The target was transcription elongation factor 1 homolog.

Target sequence: MGKRKSSSKKPTGSKRPPPLDTVFTCLFCNHEKAVSCKIDEKARIGYLSCKICGQKFSADTNPLDQPIDVYSLWIDACEDVANEQER

Starting nanobody, numbered sequentially along its chain: EVQLVESGGGVVQPGGSLRLSCAASGFDFERYVMYWYRQAAGIERELIASIRGTGYARYVKSVKGRFTISRDNSENTMYLQMNSLRAEDTGLYYCAKRRIVGVLDPSRRPEGQLYWGQGTLVTVSS

A model of the two together, with the target as the first chain:
């Protein structure tokens, strides 16, 4: 440990915002941290894939979407498919 | 059925403030990201703000720092507080919900849909 004068002030950085998740539990295989989401900002397409069971999903994104929003869209689409099959 | 009803629009002077409301029904409101769009005459609707069910909000550059989006999940209502209004903010304001329809086929891209209400008119003029 080098010599140093004591720090004379509290950390001045603001509370870091928690990082938004980009990996999630798969609805189909239930493995934690198996689903990854990313957004290609240039193409405005969000991608989702499960590394365990191979589920894939993509959707158009808007400038305000983040990877967690792609996961939410996937949840929504899964629910819609289930409802359509009830006929 | 999904219903979105905007209200709170009106006439206000530049620099003034308005608070818009969006009453939502027909879906599990807190699950969905909600959006505000606006449309000036002769222009396509433009996205201005979004808010997650958790309350985490984002804004486009043209309104950041002036507008605040919020939601009350217990009342199924979203709000837009608009401050420091400018003439270019004049337009019809819509709340919106996005729904993805289609199949979960890895080789296909699902179609997206927007549901929105009738809109509420905001006029900023001296």

All structures and binding outcomes here were predicted by computer, and none was measured.

## Round 1: R98H

R98H, in the binder's CDR3, likely made it a looser binder than the starting design, which remained the parent sequence. Histidine is shorter than arginine and mostly uncharged, but neither version could be placed reliably on the target, so contacts could not explain the drop.

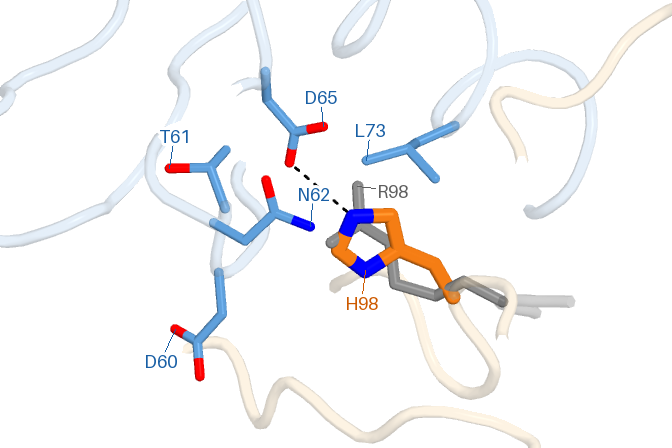
R98H, with the old side chain in gray, the new one in orange, and target residues including Asp60, Asp65 and Leu73 in blue. Only one of the repeated predictions is pictured each time, with dashes for its possible hydrogen bonds; only those that persist from model to model count as bonds in the text.

## Round 2: L104V

Predicted affinity after L104V, also in CDR3, stood below that of the parent sequence. The shorter valine may have had too little reach, although no dependable structure was available to confirm this.

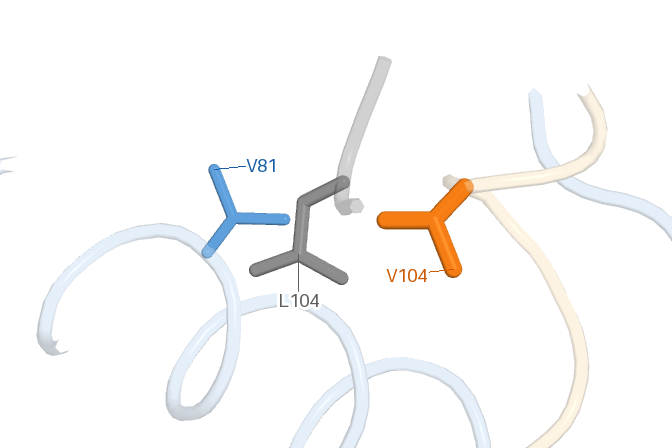
L104V near target Val81, with the old binder superimposed on the new pose.

## Round 3: R52D

In the R52D variant, the binder's modelled hold on the target was weaker. The substitution turned a positive CDR2 side chain negative. With the binding mode unresolved, an electrostatic penalty was plausible but could not be traced to any contact.

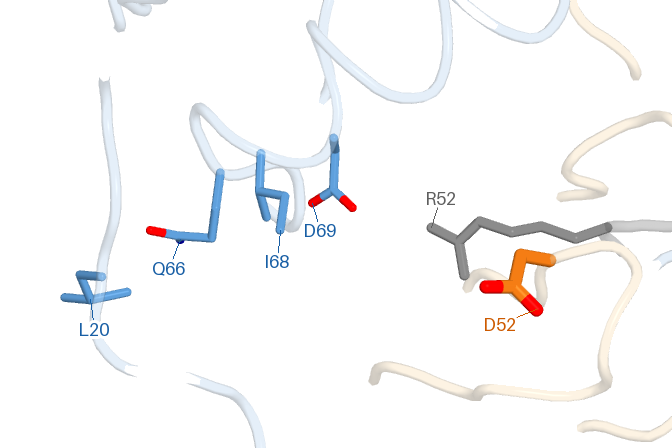
R52D with target Leu20, Gln66, Ile68 and Asp69.

## Round 4: L104F

L104F was predicted to leave the nanobody binding about as tightly as before, and it was not adopted. Placement again remained uncertain, but comparison with valine suggested that this CDR3 position tolerated a larger hydrophobic side chain better than a smaller one.

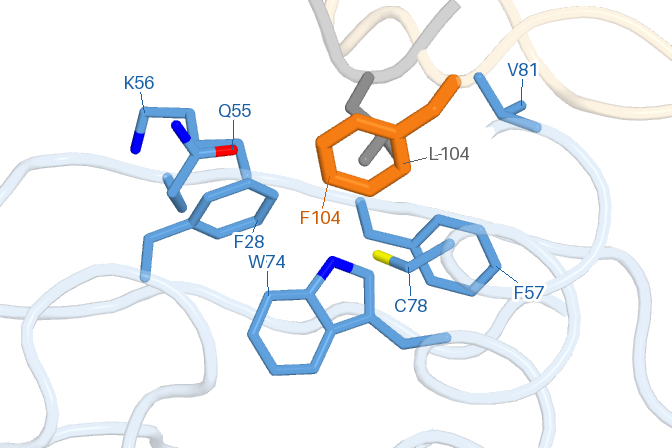
L104F among target residues including Phe28, Phe57, Trp74 and Val81.

## Round 5: Y32H

Y32H, in CDR1, made the binder neither tighter nor looser in the prediction, so the parent sequence kept tyrosine. Neither complex was modelled with enough certainty to show what either ring touched.

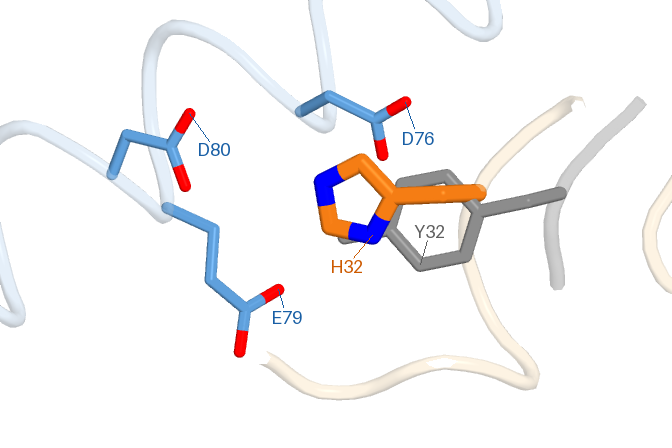
Y32H with target Asp76, Glu79 and Asp80.

## Round 6: R31F

Computed affinity after R31F fell below that of the parent sequence. CDR1 exchanged a flexible, positive side chain for an uncharged ring. The lost charge may have mattered, but there were no trustworthy contacts to compare.

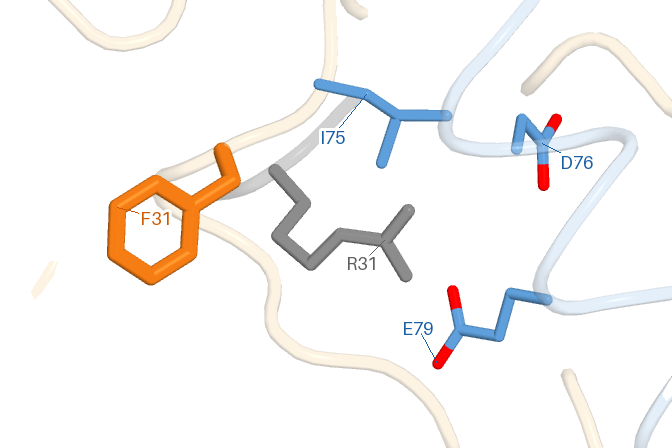
R31F with target Ile75, Asp76 and Glu79.

## Round 7: I100L and L114Y

With I100L and L114Y together in CDR3, the binder's predicted hold was stronger, and this variant became the parent sequence. The complex now had a well-defined arrangement. Binder Leu100 rested against target Phe57 and Leu73, a suitable hydrophobic setting for leucine, while binder Tyr114 only grazed target Asn62. Neither substitution was tested alone, so the gain belonged to the pair.

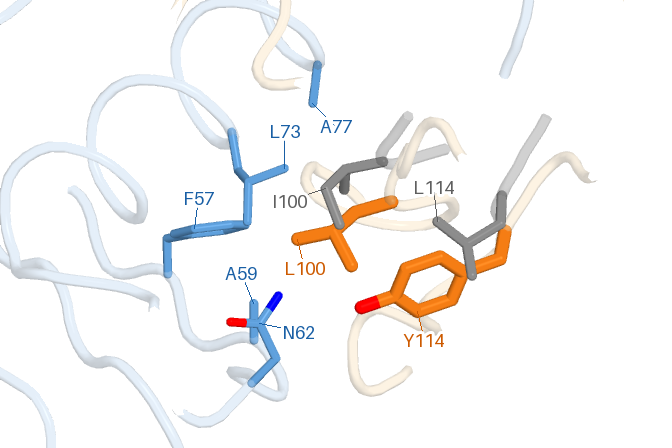
I100L and L114Y with target Phe57, Ala59, Asn62, Leu73 and Ala77.

## Round 8: S50F

S50F was predicted to leave the nanobody binding far less tightly, and serine was retained. Ser50, in CDR2, had sat against target Leu64, whereas the phenylalanine variant could no longer be positioned with confidence. The ring was probably too bulky for a spot where the two proteins approached closely.

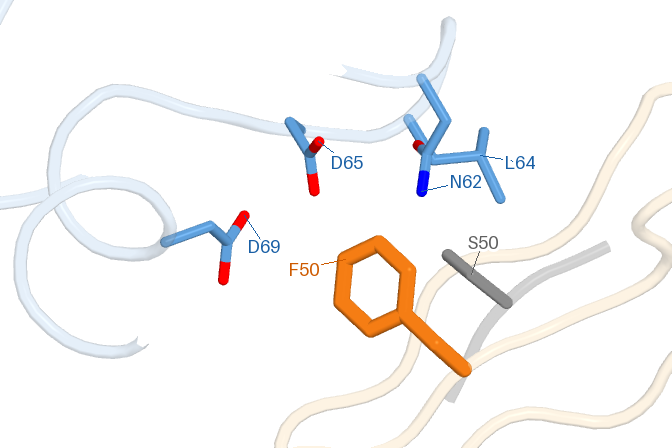
S50F with target Asn62, Leu64, Asp65 and Asp69.

## Round 9: V33N

V33N yielded a tighter predicted binder and was carried forward. In CDR1, Val33 had made only marginal contact with target Asp69, and Asn33 formed a hydrogen bond to it. An amide can donate to a carboxylate as valine cannot, which probably accounted for the gain, even though binder Leu100 lost its contact with target Phe57.

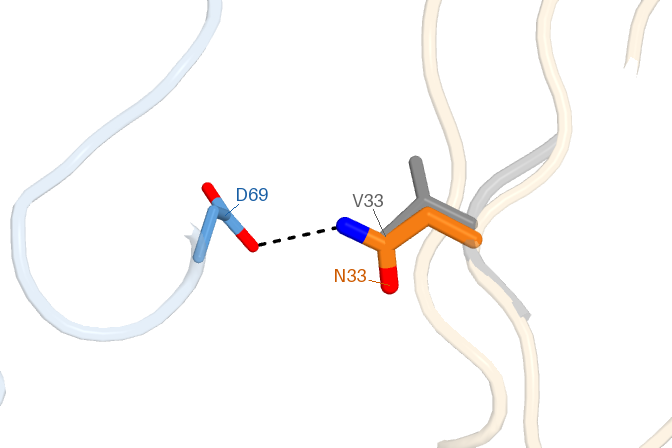
V33N beside target Asp69.

## Round 10: P110I

Modelled affinity after P110I stood above that of the parent sequence, and the substitution was kept. Pro110, in CDR3, had lain against target Phe57. Ile110 preserved that contact, extended it to target Ala59, and formed main-chain hydrogen bonds with the backbone of target Ser58 and Asp60.

Proline lacks a backbone NH and restricts the chain's shape, so replacing it plausibly let the loop pair with this target strand. The improvement came despite the loss of a salt bridge between binder Arg98 and target Asp65.

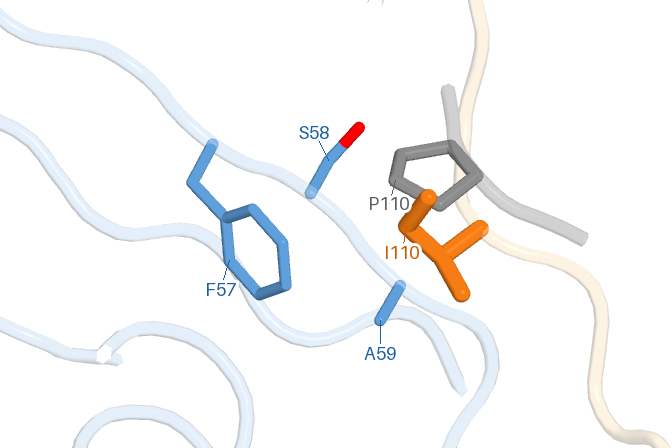
P110I with target Phe57, Ser58 and Ala59.

## Round 11: N33H

In the N33H variant, the binder's computed hold was much weaker, so Asn33 stayed in CDR1. Histidine still formed a hydrogen bond to target Asp69, and binder Tyr32 gained one to target Asp80. The contacts therefore did not explain the large drop, although the bulkier ring may have fitted less well than the amide.

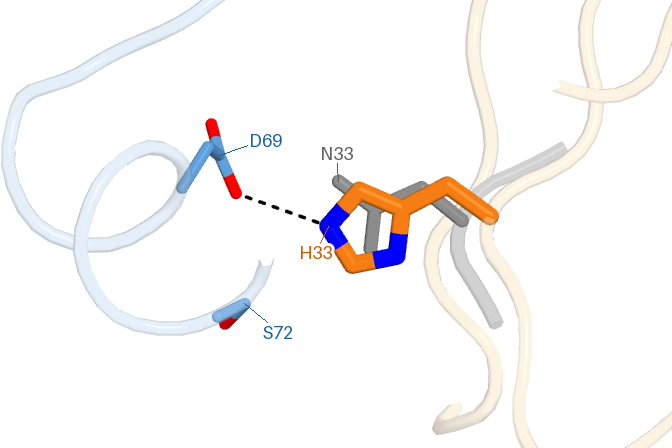
N33H with target Asp69 and Ser72.

## Round 12: R52P

R52P was expected to leave the nanobody binding less tightly and was set aside. Arg52, in CDR2, had made a hydrogen bond to target Gln66 and a salt bridge with target Asp69, while proline made no lasting contact. Binder Arg58 picked up a salt bridge with the same aspartate, but this apparently did not replace what Arg52 had supplied.

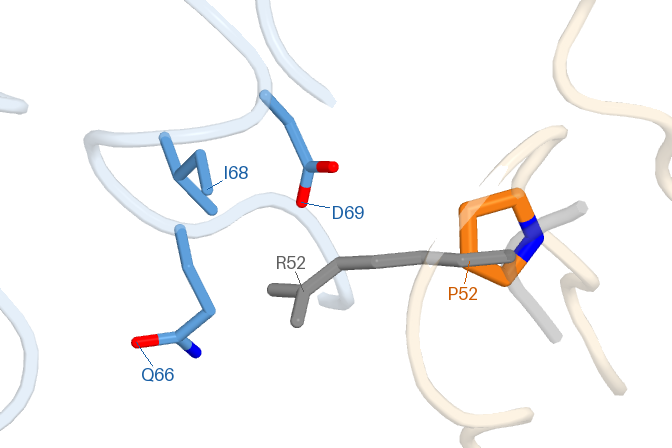
R52P with target Gln66, Ile68 and Asp69.

## Round 13: L100K

L100K produced a far looser binder in the prediction, and the parent sequence was unchanged. Leu100, in CDR3, had nestled against Leu73, Asp76 and Ala77 on a target helix. Lysine lay along target Asp76 and Asp80 without forming a salt bridge to either. Binder Arg98 regained its salt bridge with target Asp65 but lost its hydrogen bond to the backbone of target Asp60. Despite the nearby acids, this site appeared to favor hydrophobic packing over positive charge.

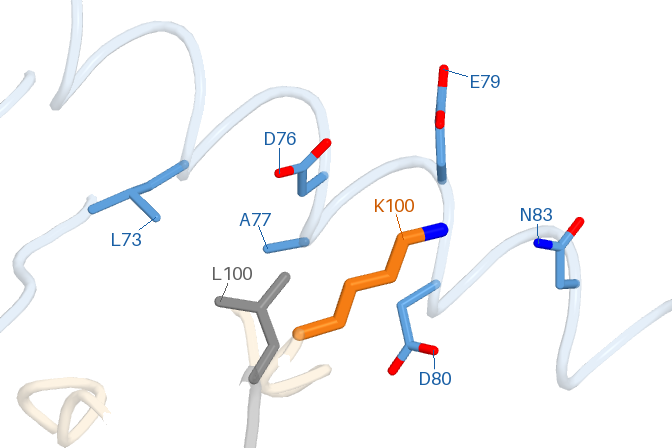
L100K with target residues including Leu73, Asp76, Ala77 and Asp80.

## Round 14: G112L

Predicted affinity after G112L rose above that of the parent sequence, which this variant replaced. The CDR3 residue kept its backbone hydrogen bond to target Asp60, and the new side chain also leaned on that aspartate. Binder Val103 gained contact with target Asp80. Leucine probably helped by covering more surface, and perhaps by making the loop less flexible than glycine did.

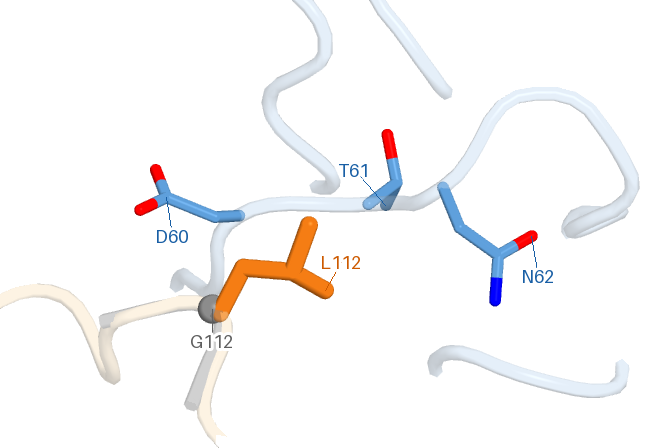
G112L with target Asp60, Thr61 and Asn62.

## Round 15: R52L and I110P

With R52L in CDR2 and I110P in CDR3, the binder's modelled hold was far weaker, and neither was kept. Binder Leu52 touched target Leu20 in place of arginine's polar bonds to target Gln66 and Asp69. Binder Pro110 had no stable contact, giving up isoleucine's packing and backbone pairing along the target strand.

Elsewhere, binder Arg98 and Leu112 lost their hydrogen bonds to target Asp60. Binder Arg58 traded contact with target Gln66 for a salt bridge to Asp69, and binder Tyr56 met target Pro17 and Leu20. The decline was consistent with rounds 10 and 12 but could not be divided between the substitutions.

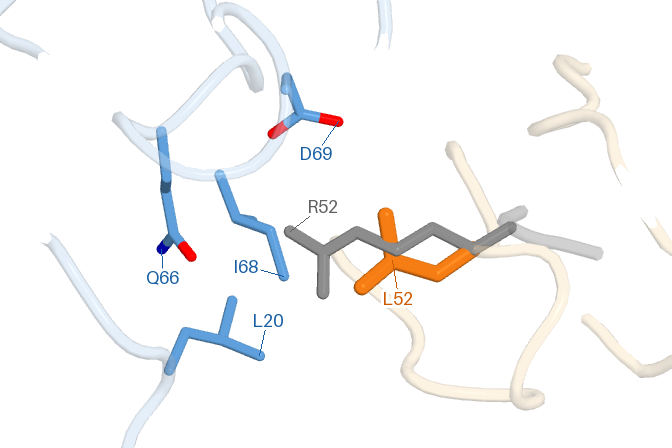
R52L with target Leu20, Gln66, Ile68 and Asp69.

## Round 16: L112R

L112R was predicted to leave the nanobody binding much less tightly, so leucine remained. Arg112 in CDR3 preserved the backbone hydrogen bond to target Asp60, but its side chain lay against target Asn62 instead. Binder Val103 lost contact with target Asp80 and Val81, while binder Arg31 and Arg109 gained packing against target Glu79 and Asp60, respectively. The long, charged side chain may have shifted CDR3 and loosened its fit on the helix.

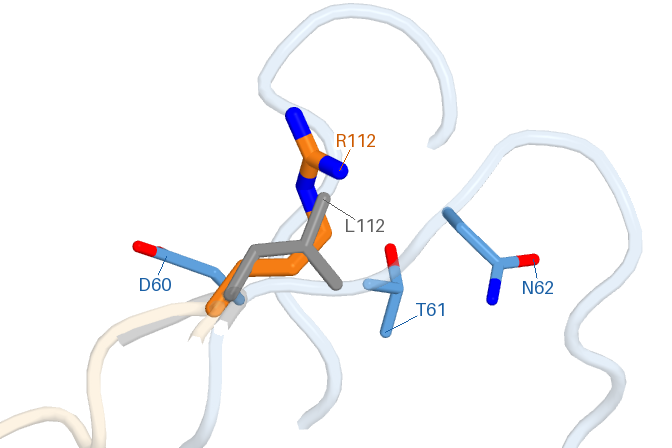
L112R with target Asp60, Thr61 and Asn62.

## Overall best design

The best design was the round 14 variant, carrying V33N, I100L, P110I, G112L and L114Y. Its predicted binding was far better than that of the starting nanobody.

Final sequence: EVQLVESGGGVVQPGGSLRLSCAASGFDFERYNMYWYRQAAGIERELIASIRGTGYARYVKSVKGRFTISRDNSENTMYLQMNSLRAEDTGLYYCAKRRLVGVLDPSRRIELQYYWGQGTLVTVSS

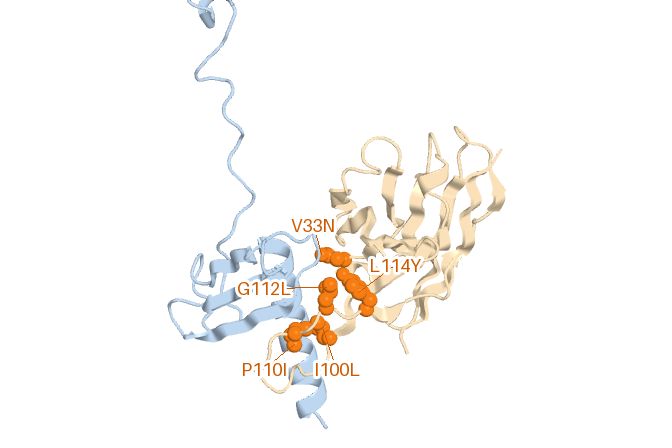
The whole final complex, with the target in pale blue, the binder in pale orange, and side chains that differ from the start as orange spheres.

## What the predictions favored

The predictions favored a binder whose CDR3 spanned a target strand and helix. Along the strand, binder Ile110 supplied hydrophobic packing and a backbone able to pair, while Leu112 and Arg109 engaged target Asp60. Along the helix, binder Leu100, Val103 and Leu104 laid nonpolar side chains on the face running from target Leu73 to Glu84. Binder Arg98 reached both elements, and Tyr114 formed a hydrogen bond to target Asn62.

In CDR1 and CDR2, the preference was for side chains that complemented the target's acids. Binder Asn33 and Arg52 offered a compact hydrogen-bond donor and a positive charge to target Asp69, and binder Arg31 formed salt bridges with target Asp76 and Glu79. A small residue suited binder position 50, which joined Leu47, Arg58 and Val60 around target Leu64.

The predictions argued against proline at binder position 110, long positive side chains at 100 or 112, a bulky ring at 50, histidine at 33, shortening Leu104, and replacing the arginines at 31, 52 or 98.